# Designing a minibinder for a carboxymuconolactone decarboxylase-like protein

The target is a carboxymuconolactone decarboxylase-like domain-containing protein from Alphaproteobacteria.

Target sequence: MVAVDLGRYILKFSYGDVFSTPGLDIKSRELASVAALTARGTMAHEMPLKVHVQGALNTGATRQEVSEAILHMLPYAGFSRVQSAMALAGEVFSQQ

Starting binder: DDDIKEIEIYIGGADSKDIKVKDDDEGGEDSERTRRRLVSLLYYVFSVGLLKNSEDNKELLKYLLNGNLTFDEMVDIILDHYGDIPI

Folding the sequences together gives this model.
Amino acid sequence: MVAVDLGRYILKFSYGDVFSTPGLDIKSRELASVAALTARGTMAHEMPLKVHVQGALNTGATRQEVSEAILHMLPYAGFSRVQSAMALAGEVFSQQ
Amino acid sequence: DDDIKEIEIYIGGADSKDIKVKDDDEGGEDSERTRRRLVSLLYYVFSVGLLKNSEDNKELLKYLLNGNLTFDEMVDIILDHYGDIPI
């Protein structure tokens, strides 16, 4: 089915190829993903941000580092997107 | 959950070189690349499992960690388990 094929592409390309290149460590990639998803906006797609916040924590990022990565998007994405992403990160933090 | 925390310690204590790998298309020349790809998938499954607080996810992680699986085999197993992969 088309939906299953999309998931396969995401796993193989995004995680298998992009996330796994040798130069950037996983923690940094997770923080970069959190920042990018913050700037993209989370209103329709909350789960991707939460996955990468959890991934950052799992690979050694502190709650402060995650929060500051989100905050760092203020100059680029504005208050609404940063506020929404910060709330979602807070939900992940409370689950620890 | 104690079992999820034990898996977190296992992954965090295991370097990519400790994860069992099986070359599926490179003949062993790119074993380190394969390990990085497998580690990436394992962290994804671990992260989703913590968010969903899923007992099935802990068993999935144990299977993936202890299996002699190729990258493509892991992709298939993860996809069958979740179906929907958020991006």
């Amino acid at each position: 089915m088309v939906a299953v094929d999309l998931g396969r592409y995401i796993l193989k390309f995004s995680y298998g190829d992009v996330f796994s290149t040798p130069g950037l460590d996983i923690k940094s990639r997770e923080l970069a993903s959190v920042a990018a998803l913050t700037a993209r906006g989370t209103m329709a797609h909350e789960m991707p941000l939460k996955v990468h916040v959890q991934g950052a924590l799992n690979t050694g990022a502190t709650r402060q580092e995650v929060s500051e990565a989100i905050l760092h998007m203020l100059p680029y994405a504005g208050f609404s997107r940063v506020q929404s992403a910060m709330a979602l990160a807070g939900e992940v933090f409370s689950q620890q | 959950d104690d079992d999820i925390k034990e898996i977190e310690i296992y992954i965090g204590g295991a370097d990519s070189k400790d994860i069992k790998v099986k070359d599926d298309d490179e003949g062993g020349e790119d074993s380190e690349r394969t390990r990085r790809r497998l580690v990436s998938l394992l962290y994804y499954v671990f992260s989703v499992g913590l968010l969903k607080n899923s007992e099935d996810n802990k068993e999935l992680l144990k299977y993936l960690l202890n299996g002699n699986l190729t990258f493509d085999e892991m992709v298939d197993i993860i996809l069958d388990h979740y179906g929907d992969i958020p991006i």

All structures and effects described here come from computation, not laboratory measurement.

## Design 1: V75I + I78N

What do these mutations in the binder's helix 4 do?

Result: Computed binding goes down. Val75 and Ile78 originally touch target Leu11, and Val75 also meets Lys12. Polar asparagine may suit this greasy patch poorly, but the variant has no reliable pose to inspect.

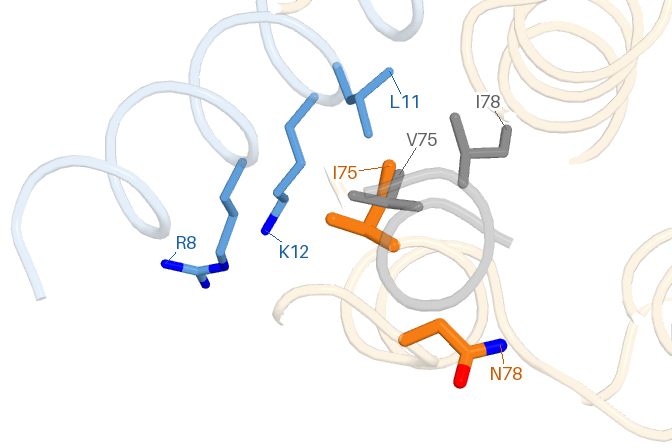
V75I + I78N near target Arg8, Leu11 and Lys12, with old side chains gray, new ones orange and target residues blue. The close-ups each come from a single predicted structure, whose polar contacts are dashed; the text goes by what most predictions agree on, which may be fewer bonds.

## Design 2: I9T + L50Q

How do polar replacements in helices 1 and 2 fare?

Result: The design is predicted to bind more tightly and becomes the parent sequence. Gln50 keeps leucine's contact with target Gln54 and adds a hydrogen bond to Asn58, a plausible source of the gain. Neither residue at position 9 touches the target consistently.

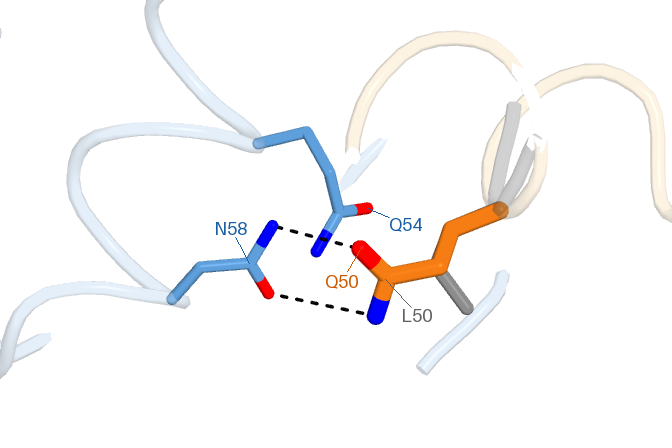
L50Q beside target Gln54 and Asn58.

## Design 3: L41E + I87A

What follows from a charge in helix 2 and a smaller final residue?

Result: The predicted effect is strongly negative. Leu41 rests on target Leu11, whereas Glu41 lies against Phe19 and Ile26, probably poor surroundings for a charge. Ala87 loses isoleucine's contact with target Ile10, and its backbone hydrogen bond switches from Arg40 to His52.

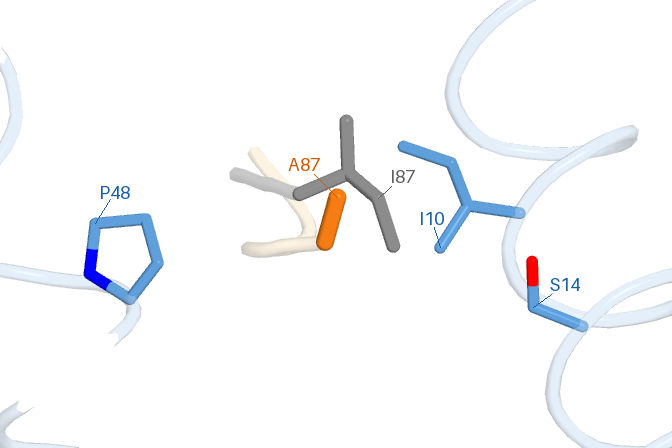
I87A with target Ile10, Ser14 and Pro48.

## Design 4: Q50I + D76R

How does a hydrophobic residue at 50 combine with a charge reversal in helix 4?

Result: The pair is predicted to weaken binding. Ile50 still touches target Gln54 but cannot hydrogen-bond to Asn58. Arg76 forfeits aspartate's salt bridge with target Arg8 and may repel it.

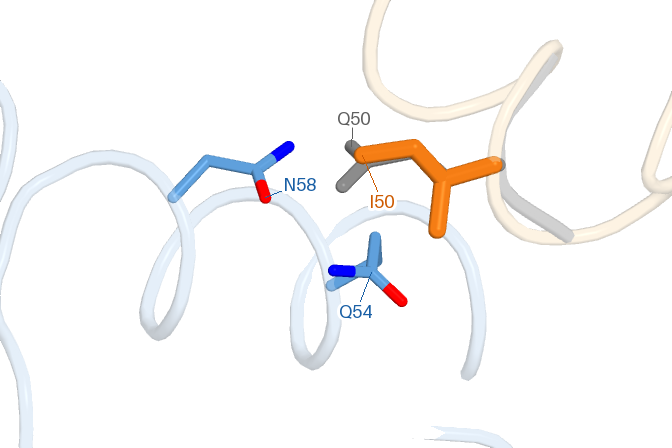
Q50I beside target Gln54 and Asn58.

## Design 5: R35A + Y44H

What happens when two side chains in helix 2 shrink?

Result: The design is predicted to bind more weakly. Position 35 has no stable target contact either way, making Y44H the likelier cause. Tyr44 lies against target Leu11, Tyr15 and Val51; the more polar histidine keeps only Tyr15 of these and picks up Phe19.

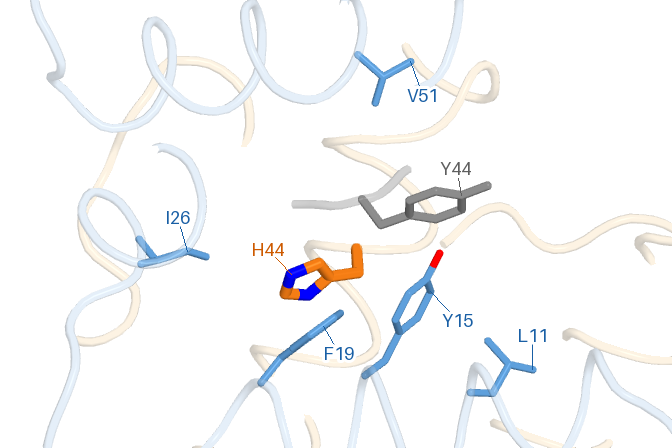
Y44H among target Leu11, Tyr15, Phe19, Ile26 and Val51.

## Design 6: S47A + K52L

What is the effect of making helix 2 less polar?

Result: Computed binding goes up, and this becomes the parent sequence. Ala47 stays against target Gln54, though serine's hydrogen bond to Asn58 is gone. Leu52 settles on target Met47, which lysine only grazes. That hydrophobic contact may outweigh the lost bond.

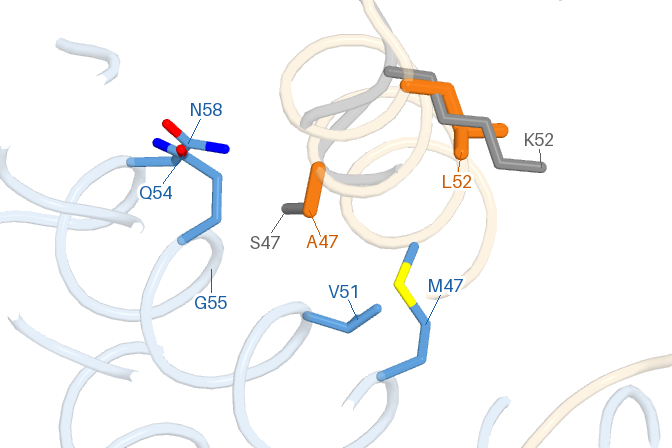
S47A + K52L with target Met47, Val51, Gln54, Gly55 and Asn58.

## Design 7: L51F + I85S

How do a ring in helix 2 and a serine in the C-terminal loop fare?

Result: They are predicted to be very damaging, and no dependable pose emerges. In the parent sequence, Leu51 nestles among target Met47, Lys50, Val51, Gln54 and Val92, while Ile85 covers Gly7, Ile10 and Leu11. Phenylalanine may crowd the first site, or serine may leave the second uncovered.

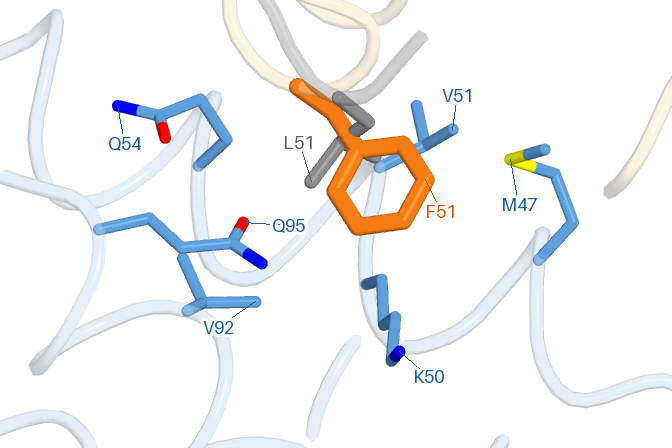
L51F among target Met47, Lys50, Val51, Gln54, Val92 and Gln95.

## Design 8: L51I + I85P

What about isoleucine and proline at those positions?

Result: The combination is predicted to be advantageous and becomes the parent sequence. Both residues keep their predecessors' partners. Elsewhere, binder Arg37, Leu79 and Asp84 gain contacts with target Ser20, Leu11 and Gly7, respectively. Proline may stiffen the loop, though its contribution cannot be separated from isoleucine's.

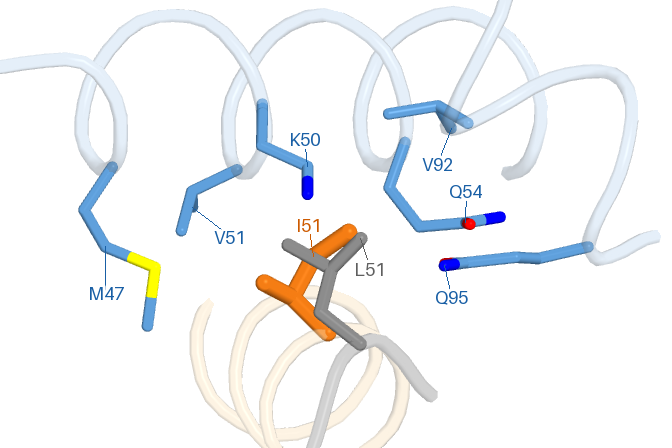
L51I among target Met47, Lys50, Val51, Gln54, Val92 and Gln95.

## Design 9: F71W + D72P

How does binding respond to these neighboring mutations in helix 4?

Result: The predicted effect is negative. Trp71 touches target Lys12 and Gly16, just as phenylalanine does. Pro72 gives up aspartate's salt bridge to target Lys12, the more evident explanation.

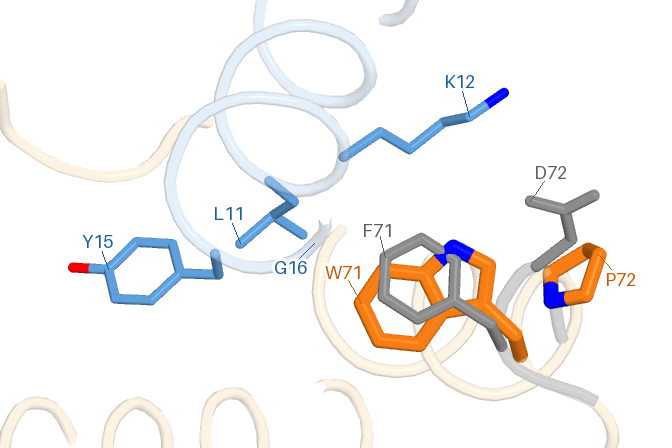
F71W + D72P near target Leu11, Lys12, Tyr15 and Gly16.

## Design 10: Y44H + D84N

What does histidine at 44 do alongside a neutral residue at loop position 84?

Result: Computed binding drops sharply. His44 again trades target Leu11 for Phe19 while keeping Tyr15, and a new hydrogen bond to Glu30 apparently cannot compensate. Asn84 retains little of aspartate's contact with target Gly7.

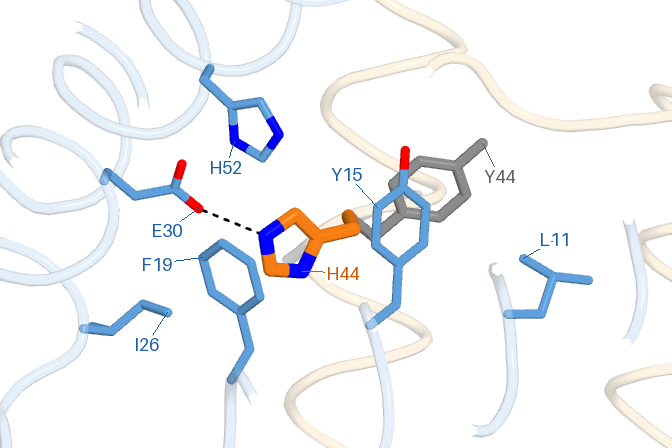
Y44H with target Leu11, Tyr15, Phe19, Ile26, Glu30 and His52.

## Design 11: Y44R + I87L

How does arginine at 44 fare with leucine at the chain's end?

Result: The design is predicted to bind far more weakly, with no trustworthy pose. Arginine replaces the ring that covers target Leu11 and Tyr15, where a charge probably fits badly. Leu87 could also disturb isoleucine's contact with target Ile10.

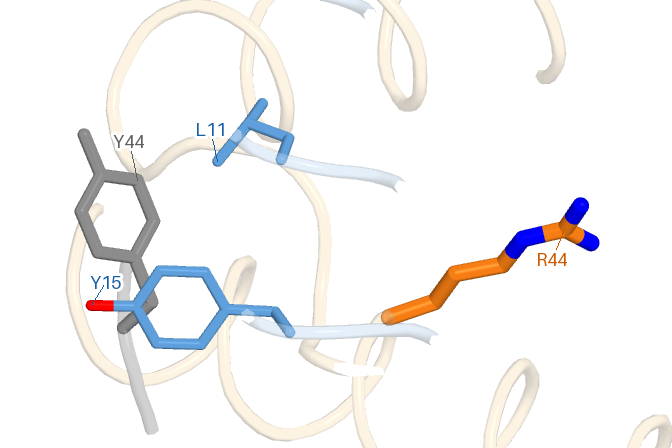
Y44R laid onto the parent sequence's pose, near target Leu11 and Tyr15.

## Design 12: L41F + Q50W

What do larger, aromatic side chains in helix 2 bring?

Result: They are predicted to weaken binding greatly. Phe41 keeps target Leu11 but loses Tyr15. Trp50 touches target Gln54 without glutamine's hydrogen bonds to Gln54 and Asn58. Binder Arg37 and Phe46 also lose contacts, suggesting that the bulk displaces the helix.

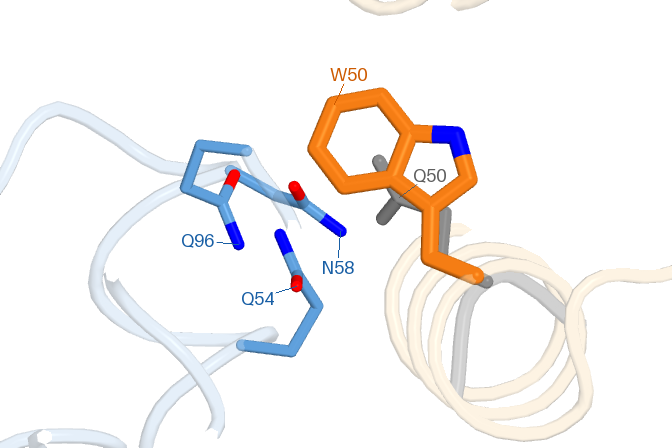
Q50W with target Gln54, Asn58 and Gln96.

## Design 13: L41F + L79K

What if phenylalanine at 41 accompanies a lysine in helix 4?

Result: The predicted effect is severely negative, and the binder's placement is uncertain. Both original leucines touch target Leu11, and Leu79 also meets Gly7 and Arg8. Phe41 may be too bulky, while Lys79 would bring a positive charge near Arg8.

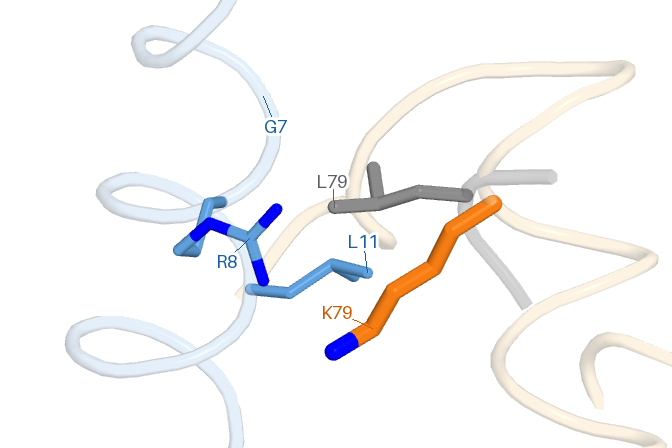
L79K laid onto the parent sequence's pose, near target Gly7, Arg8 and Leu11.

## Design 14: L79G + P86N

What comes of glycine in helix 4 and asparagine in the terminal loop?

Result: Computed binding falls. Gly79 loses target Gly7 and Arg8 and only brushes Leu11. Asn86 keeps target Met47 but loses Pro48. Reduced nonpolar packing and added flexibility could both contribute.

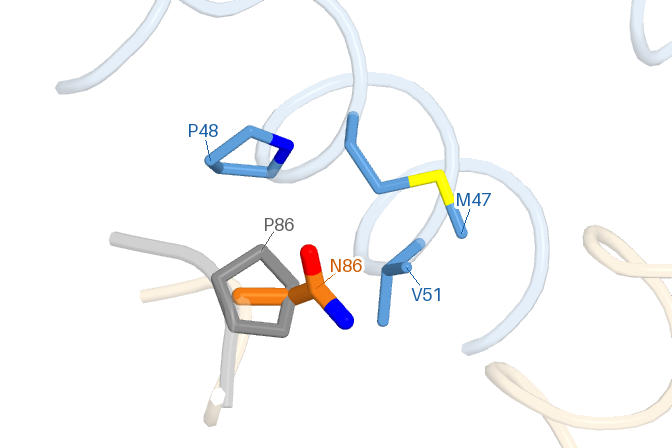
P86N near target Met47, Pro48 and Val51.

## Design 15: Q50S + I51H

How do serine and histidine fare side by side in helix 2?

Result: They are predicted to be tolerated, with binding about unchanged, and the parent sequence stays. Ser50 touches target Gln54 but loses glutamine's hydrogen bonds. His51 keeps target Met47, Lys50 and Val51 but loses Gln54 and Val92. The contacts do not readily explain why this costs so little.

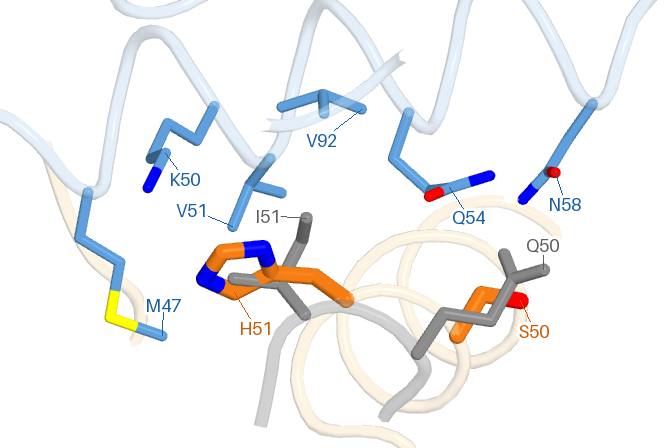
Q50S + I51H with target Met47, Lys50, Val51, Gln54, Asn58 and Val92.

## Design 16: R33N + S40A

What follows from trimming two polar side chains in helix 2?

Result: The pair is predicted to be highly damaging and yields no credible pose. In the parent sequence, Arg33 forms a salt bridge with target Asp17, and Ser40 hydrogen-bonds to the Tyr15 backbone while touching Tyr15 and Phe19. Losing the charge, the hydroxyl or both may be responsible.

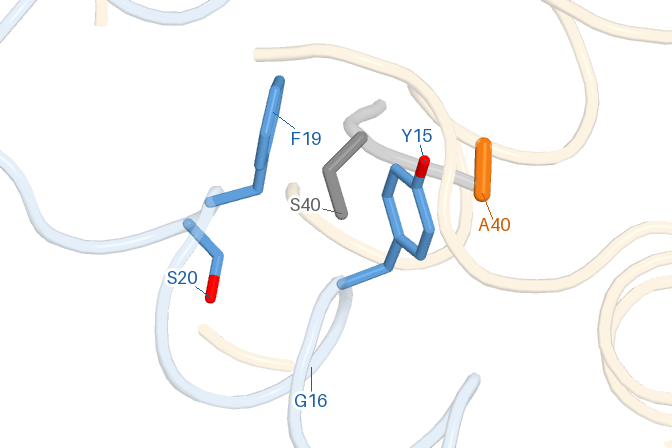
S40A laid onto the parent sequence's pose, near target Tyr15, Gly16, Phe19 and Ser20.

## What the target wants from a binder

Design 8 is the best overall. It carries I9T + L50Q + S47A + K52L + L51I + I85P and is predicted to bind much more tightly than the starting binder, with a confidently modelled interface.

Final binder: DDDIKEIETYIGGADSKDIKVKDDDEGGEDSERTRRRLVSLLYYVFAVGQILNSEDNKELLKYLLNGNLTFDEMVDIILDHYGDPPI

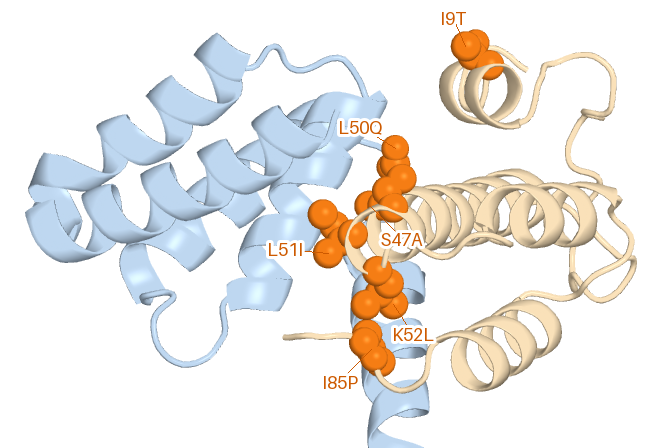
The final complex, with the target pale blue, the binder pale orange and side chains that differ from the start as orange spheres.

Because the mutations come in pairs, preferences at single positions are inferences. The predictions favor close nonpolar packing around target Leu11, supplied by binder Leu41, Tyr44, Val75, Ile78, Leu79 and Pro85. Near target Met47, they favor binder Ile51, Leu52 and Pro86, with a small alanine at 47 against target Gln54. Binder Gln50 suits target Gln54 and Asn58, although serine there is tolerated alongside His51.

The predictions also favor keeping the polar links: binder Arg33 to target Asp17, Asp72 to Lys12, Asp76 to Arg8, and Ser40 to the Tyr15 backbone. They argue against placing charged or small polar side chains in the Leu11 patch, replacing binder Tyr44 with histidine or arginine, and introducing phenylalanine at 41 or 51 or tryptophan at 50.